# Substitutions in an antibody Fv against a choline-binding protein

The target was a choline-binding protein from Lactobacillaceae, possibly a single domain of it.

Target sequence: MLKGILSKIMISGTLLVGLMSATAFASTWTISQENVSDSGRWSTLGSSNTKTTNDNDASFNGDALPNWKGYNVKLINSKLEARSSKTGLYLDKTSYAGNNSGLVGYGYYADVRSAPSEPNFSNVKLHFSADHK

Starting Fv, with VH and VL each numbered sequentially: VH: DVQLQESGPSLVKPSQTLSLTCSVTGDSVETSDWSWIRKFPGNRLEYMGYVFSTGFIYYNPSLKSRISITRDTSKNQYYLDLNSVTTEDTATYYCANYTLKYWGQGTLVTVSA VL: DIVLTQSPATLSVTPGNSVSLSCRASQSIDEDLHWYQQKSHESPRLLIKYANIRMSGIPSRFSGSGSGTDFTLSINSVETEDFGMYFCQQSESHLATFGGGTKLEIK

Co-folded model of the target and the binder:
Amino acid sequence: MLKGILSKIMISGTLLVGLMSATAFASTWTISQENVSDSGRWSTLGSSNTKTTNDNDASFNGDALPNWKGYNVKLINSKLEARSSKTGLYLDKTSYAGNNSGLVGYGYYADVRSAPSEPNFSNVKLHFSADHK
Amino acid sequence: DVQLQESGPSLVKPSQTLSLTCSVTGDSVETSDWSWIRKFPGNRLEYMGYVFSTGFIYYNPSLKSRISITRDTSKNQYYLDLNSVTTEDTATYYCANYTLKYWGQGTLVTVSA
Amino acid sequence: DIVLTQSPATLSVTPGNSVSLSCRASQSIDEDLHWYQQKSHESPRLLIKYANIRMSGIPSRFSGSGSGTDFTLSINSVETEDFGMYFCQQSESHLATFGGGTKLEIK
Repeated sequence: MLKGILSKIMISGTLLVGLMSATAFASTWTISQENVSDSGRWSTLGSSNTKTTNDNDASFNGDALPNWKGYNVKLINSKLEARSSKTGLYLDKTSYAGNNSGLVGYGYYADVRSAPSEPNFSNVKLHFSADHK
Repeated sequence: DVQLQESGPSLVKPSQTLSLTCSVTGDSVETSDWSWIRKFPGNRLEYMGYVFSTGFIYYNPSLKSRISITRDTSKNQYYLDLNSVTTEDTATYYCANYTLKYWGQGTLVTVSA
Repeated sequence: DIVLTQSPATLSVTPGNSVSLSCRASQSIDEDLHWYQQKSHESPRLLIKYANIRMSGIPSRFSGSGSGTDFTLSINSVETEDFGMYFCQQSESHLATFGGGTKLEIK
């Protein structure tokens, strides 16, 4: 049984908030797979990550990056509108995109593109967060 | 060698649906990503939308209530439907791949009573 | 929407002379700007991608430059086959937008 910190914060109505707040406010990683076209055009929607903080950046880490010429990544909403600056996406290394305009409680997505000179499409796997990790 | 060819009516009456077909050779409608673009009299180009290999579809917000993009992977074709057309929809319509590297020849569609 | 403003609207030039065509974005689009040529009764042809990467088969007299909001297509020693319309297009956003075009015509 988890330590009683949640129950002490939450007598009745606050117990429901406390149960949600202990893990609900912690930022999370989301694994996303993205079909990435040739020649640096942006991908589309993958898996959603819910923003839980007011952090001013978003976090990205490449898990499978088939094409070695490189990738960029940014945070977008479900309407494909940018919600961060773009940054590099690197294999097994966390990178951060600033100017995060996402709102707490909303779902966001990673948008990925290949290098301008890349001739091949690829399926990219990454984990990302709409929060600083 | 990727080739795209638009087909459909050259004349459509106001309030009807404009329907166009893009036939693709040298690549797969199922595994690649495809677009529709139009060019108005006076040389203004407008991006209409695209369909991704995953089935994801993006529409230009200015058209979203009237536009539909679909595909038939068995025929290697994808389609444009534009509902409730007016004379302002008179344009040359192009199919193209998502990166706008390969274009069809274009087909002029006139909307006139 | 990201608005691309091309200038001039029309550019008259004598073959052999050099020209520069301007495209200005309403907000920064980094290097995500592409140039197309369209001659009468033809489809657009991609000349330059990502501001300065010339496509295969495009003559070396075409070059692109710029980043952020201000972009230039340069044509050194214009040839008669170069006359026609030129468009810029951005891919920073998923809603691709085009400039209004520059008509390159013989003086």

Every structure and binding outcome here was predicted by computation, and nothing was measured.

## Round 1

VH F52K + VL H94N produced a large predicted loss against the starting design. VH F52, in CDR-H2, had packed against target S43 and T44. VL H94, in CDR-L3, had rested on target W42, L80 and D111 while hydrogen bonding to D111 and the S43 backbone. With both rings gone, the complex could not be modelled reliably. Lost packing is a plausible cause, but neither substitution could be singled out. The starting design remained the current lead.

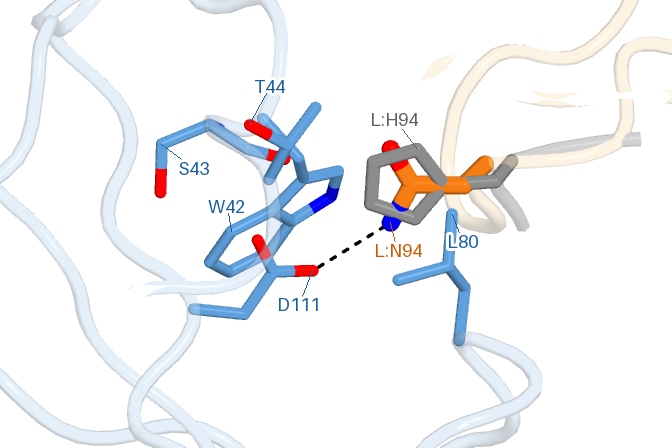
VL H94N, with the old side chain in gray, the new one in orange, and target W42, S43, T44, L80 and D111 in blue. The close-ups each come from a single predicted structure, whose polar contacts are dashed; the discussion ignores those that don't recur across predictions.

## Round 2

VL D32E + VL K49V came out as a predicted loss and was dropped. In CDR-L1, the longer E32 kept the aspartate's salt bridges to target K86 and R113 and also reached W42. At framework position 49, valine could not replace the lysine's hydrogen bonds to target S39 and the P116 backbone. Nearby, VL E31 gained salt bridges, while VL E92 lost its backbone hydrogen bond to target W42. The new contacts evidently did not offset the costs.

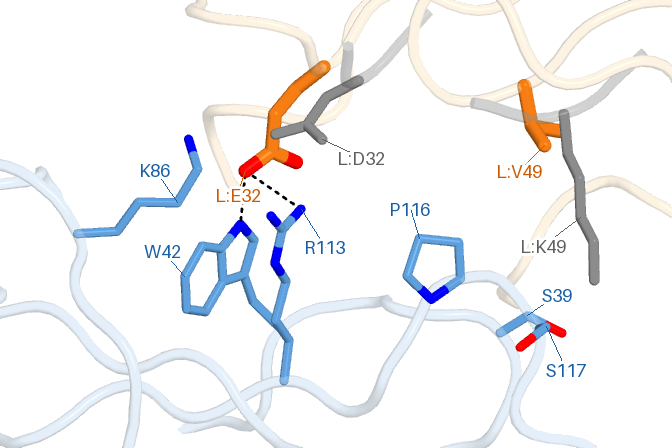
VL D32E + VL K49V with target S39, W42, K86, R113, P116 and S117.

## Round 3

With VH Y98N + VL K49R, predicted binding was essentially unchanged. VH Y98, in CDR-H3, had packed on target R41 and hydrogen bonded to the W42 backbone. Asparagine gave up that bond but still lay against R41, bonding to it through its own backbone. VL R49 kept the bond to the target P116 backbone, though not to S39. The pair seemed tolerable, perhaps because each residue preserved part of its predecessor's role, but it was not adopted.

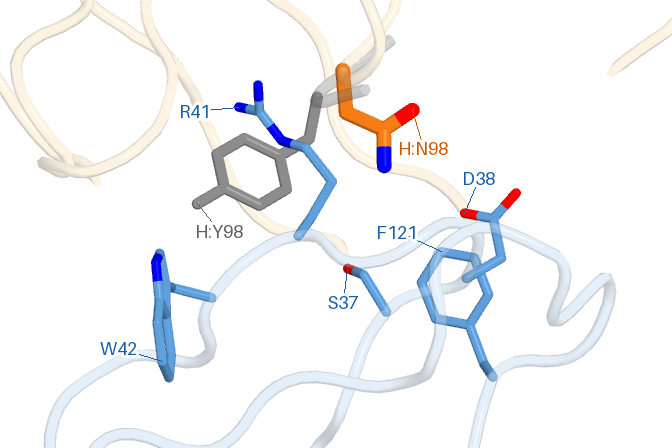
VH Y98N with target S37, D38, R41, W42 and F121.

## Round 4

A predicted loss followed VL Y50N + VL E92P. The CDR-L2 tyrosine had covered target S39, G40 and P116 and hydrogen bonded to the S39 and G40 backbone, whereas asparagine reached only P116. VL E92, in CDR-L3, had made backbone hydrogen bonds to target W42 and K74 and salt bridges to K74 and K86. Proline, which has neither a charge nor a backbone NH, merely grazed W42 and K74. Either change could have been costly, and the current lead stood.

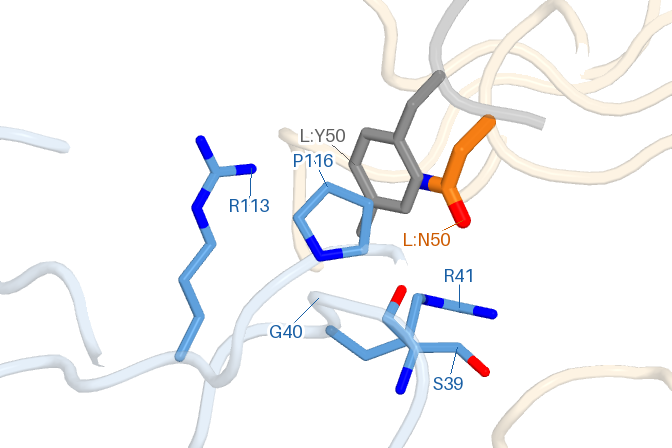
VL Y50N with target S39, G40, R41, R113 and P116.

## Round 5

VH Y58I + VH T99Y led to a large predicted loss. Y58, in CDR-H2, had packed on target L80, and T99, in CDR-H3, on target R41. The variant gave no dependable model of the complex. Isoleucine may have been too short to reach L80, or tyrosine too bulky beside R41. Neither was kept.

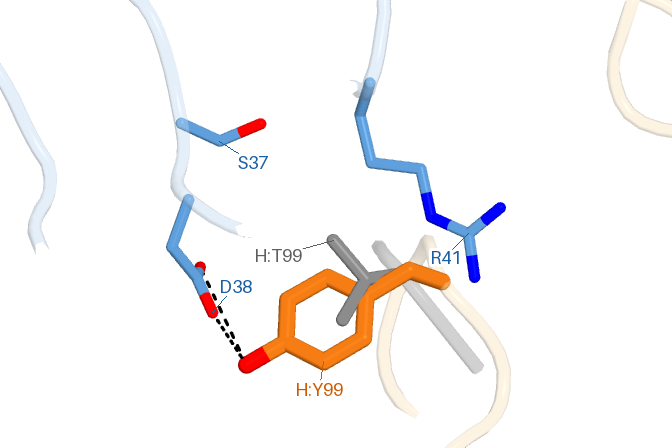
VH T99Y with target S37, D38 and R41.

## Round 6

VH F52N on its own brought a large predicted loss, and the Fv could no longer be placed on the target with confidence. This isolated position 52: in the starting design, a small amide could not stand in for the ring against target S43 and T44. That loop segment apparently needed a broad surface to rest on, which would also fit round 1. The current lead was unchanged.

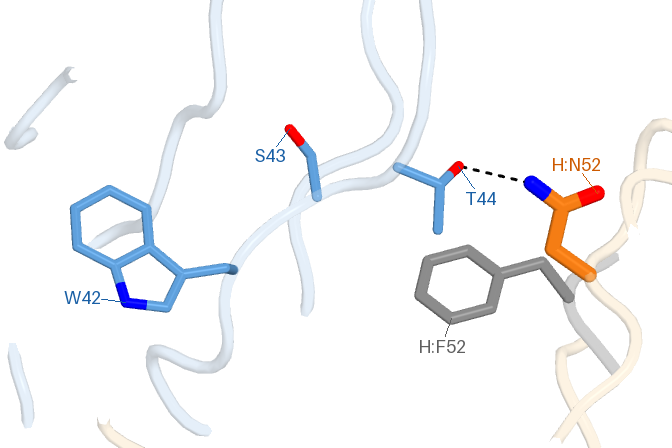
VH F52N with target W42, S43 and T44.

## Round 7

For VH Y98I + VL D32L, the prediction was a large loss, with no trustworthy bound structure. Isoleucine lacks the hydrogen-bonding side chain of Y98, which had sat by target R41 and W42. Leucine resembles aspartate in shape but cannot pair with target K86 and R113. Nonpolar groups probably suited these polar surroundings poorly, although their separate effects were unknown. The pair was discarded.

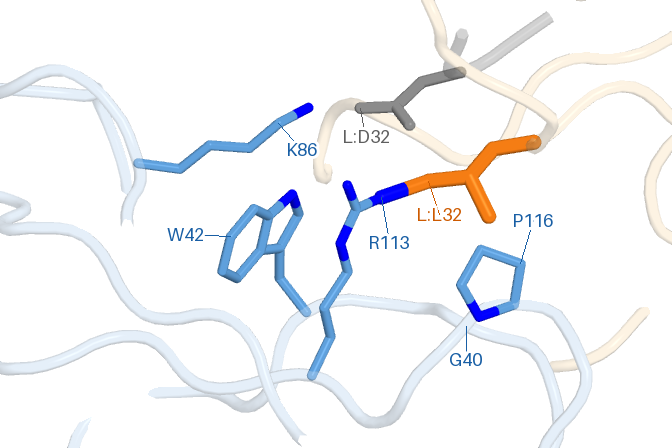
VL D32L with target G40, W42, K86, R113 and P116.

## Round 8

VH S32R gave a predicted gain and became the current lead. The CDR-H1 serine had made no stable contact, while the longer arginine just brushed target F121. VH T54 also came to pack on target N35. Arginine can interact favorably with an aromatic ring, but contacts this light did not fully explain the gain.

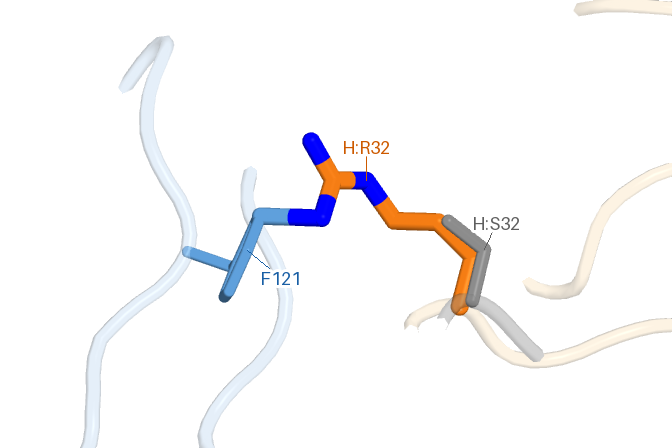
VH S32R with target F121.

## Round 9

VH Y58R resulted in a large predicted loss, so the current lead kept its tyrosine. The ring had packed on target L80, and without it no reliable complex emerged. A flexible, charged side chain is likely a poor partner for leucine, especially next to target K79. Together with round 5, this suggested that the position needed the ring's shape.

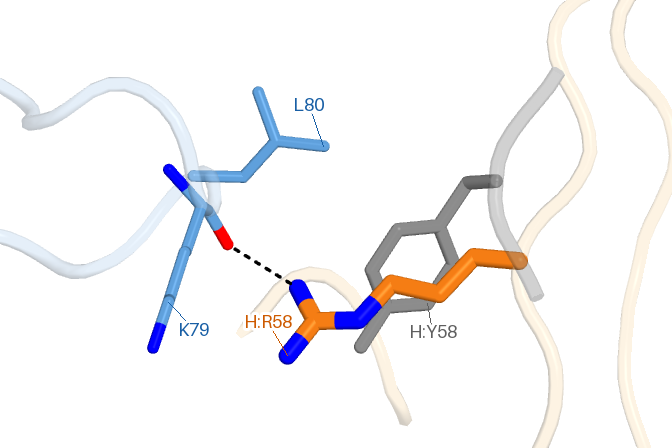
VH Y58R with target K79 and L80.

## Round 10

VH D33W + VH F52N delivered a predicted gain, and both joined R32 in the current lead. D33, in CDR-H1, had scarcely reached target S37. Tryptophan packed across target S43, T44 and F121 and hydrogen bonded to N35. N52 exchanged the phenylalanine's packing on T44 for a hydrogen bond. VH Y50 also settled against target T44, although VL E92 lost its salt bridge to target K86.

The same F52N had been very costly in round 6. A likely explanation is that W33 now supplied the aromatic surface for target S43 and T44, freeing position 52 for a polar role. D33W was never tried alone, so the gain belonged to the pair.

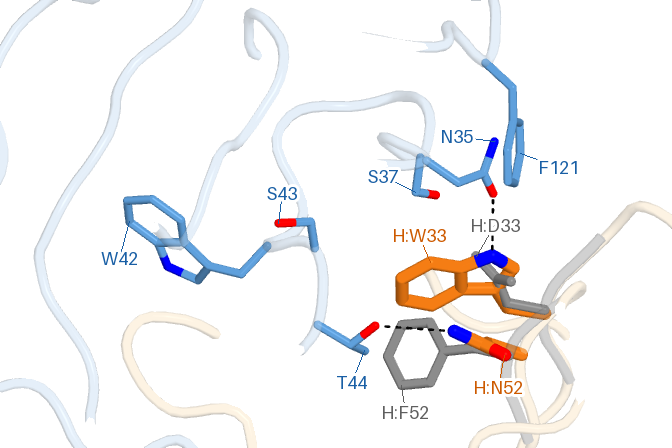
VH D33W + VH F52N with target N35, S37, W42, S43, T44 and F121.

## Round 11

VL E31Y left predicted binding about level and was not carried forward. This CDR-L1 glutamate had no lasting contact in the current lead. Tyrosine hydrogen bonded to target R113 and packed on P116, and the salt bridge from VL E92 to target K86 returned. The added contacts did not explain why nothing improved.

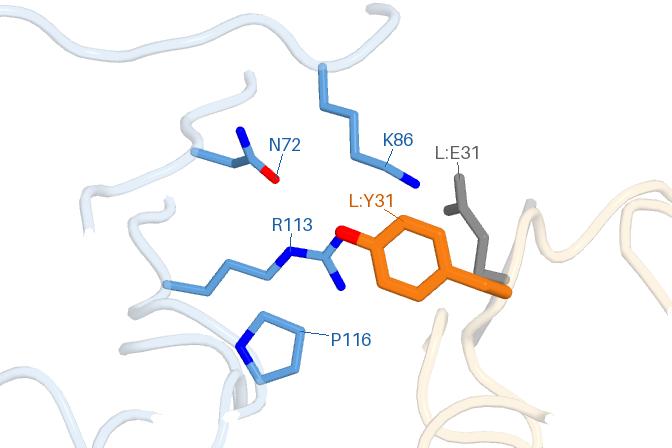
VL E31Y with target N72, K86, R113 and P116.

## Round 12

A predicted gain came with VL E31R + VL A96L, and this variant became the current lead. Position 31 stayed out of steady contact. In CDR-L3, leucine reached target R41, which alanine had not. Contacts around R41 shifted: VH Y98 gained a backbone hydrogen bond to it, while VH T99 and VL Y50 lost hydrogen bonds and VL H34 lost its packing. VL E92 also regained target K86. Leucine may have helped by supporting the arginine's aliphatic stem, but an indirect contribution from VL R31 could not be excluded.

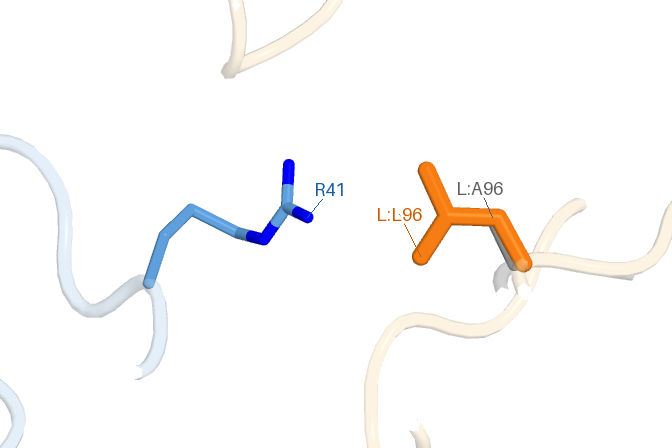
VL A96L with target R41.

## Round 13

VH R32H + VH S53Y caused a large predicted loss and was set aside. Histidine packed on target F121, as arginine did in the current lead. In CDR-H2, S53 had hydrogen bonded to target N35; tyrosine packed on that residue and bonded to its backbone. Meanwhile, VH W33 lost its hydrogen bond to N35 and its packing on target T44 and F121. The new rings, one or both, may have crowded the tryptophan out of position.

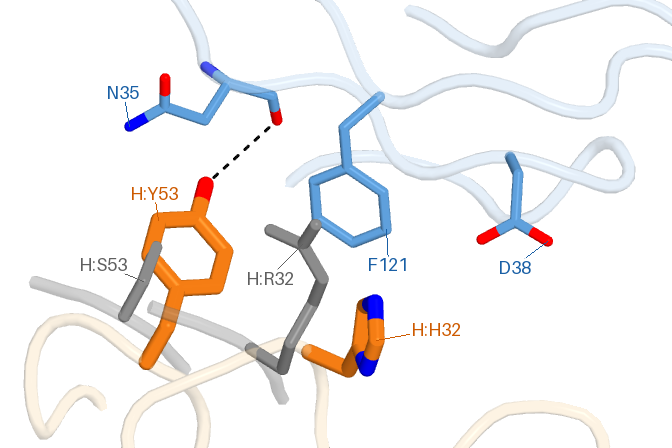
VH R32H + VH S53Y with target N35, D38 and F121.

## Round 14

The single substitution VH Y98D incurred a large predicted loss and was not kept. Tyrosine had packed on target S37 and R41 and hydrogen bonded to R41 and W42. Aspartate bonded only to S37 and placed its negative charge near target D38. VH T99 lost its packing on target R41, and VH W33 its contacts with N35 and F121. Since neutral asparagine had been tolerated in round 3, albeit in a different background, charge repulsion probably mattered beyond the missing ring.

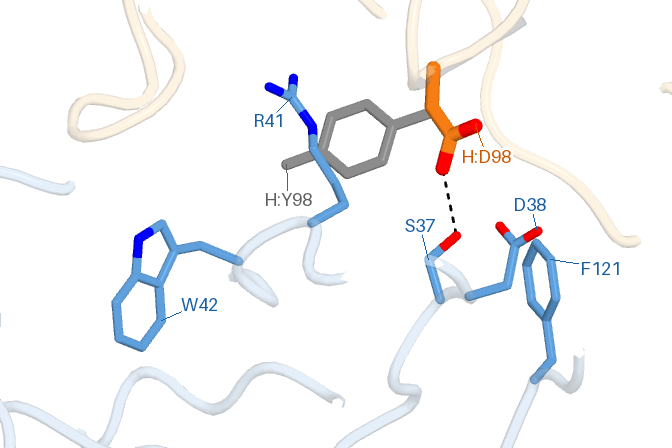
VH Y98D with target S37, D38, R41, W42 and F121.

## Round 15

VH R32L registered a predicted loss, so arginine stayed. Leucine still packed on target F121, and the contacts offered no clear explanation. As histidine had also retained that packing in round 13, arginine may have contributed through its charge or reach.

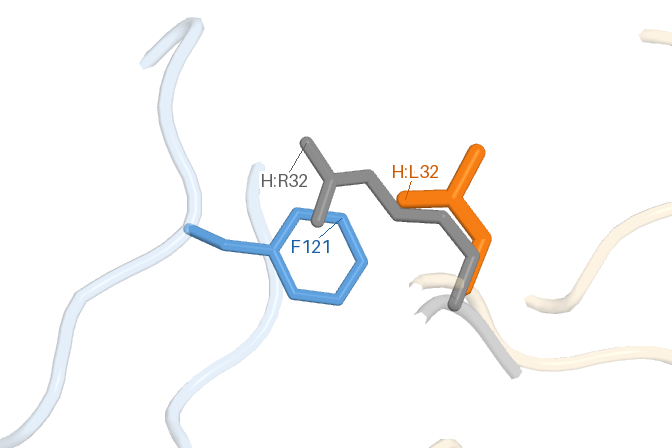
VH R32L with target F121.

## The final design

The best design came from round 12 and carried VH S32R + D33W + F52N and VL E31R + A96L. It showed a large predicted gain over the start, with a confidently modelled interface.

Final Fv: VH: DVQLQESGPSLVKPSQTLSLTCSVTGDSVETRWWSWIRKFPGNRLEYMGYVNSTGFIYYNPSLKSRISITRDTSKNQYYLDLNSVTTEDTATYYCANYTLKYWGQGTLVTVSA VL: DIVLTQSPATLSVTPGNSVSLSCRASQSIDRDLHWYQQKSHESPRLLIKYANIRMSGIPSRFSGSGSGTDFTLSINSVETEDFGMYFCQQSESHLLTFGGGTKLEIK

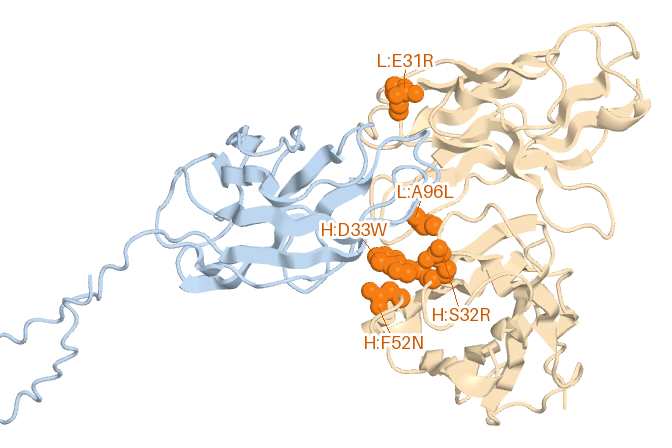
The final complex, with the target in pale blue, the binder in pale orange, and side chains that differ from the start as orange spheres.

## What this target wants from a binder

The predictions favored aromatic cover along the target's S37–L45 loop and at L80. VH W33, or F52 in its absence, served target S43 and T44, while VH F56 and Y58 met target L80. VL Y50 and H94 combined packing with hydrogen bonds, although they were only replaced in paired substitutions. Around W33, the favored arrangement was arginine at VH 32 and small polar residues at VH 52 and 53.

Target R41 was best surrounded by uncharged side chains: VH Y98 and T99 with VL S91 and L96. The basic target residues K86 and R113 were matched by acidic VL D30, D32 and E92, and a long, basic residue at VL 49 reached the target P116 backbone.

The predictions argued against negative charge at VH 98, replacing the ring at VH 58, leaving target S43 and T44 without an aromatic partner, and probably adding bulk beside VH W33. Extra contacts alone were no assurance of a predicted gain.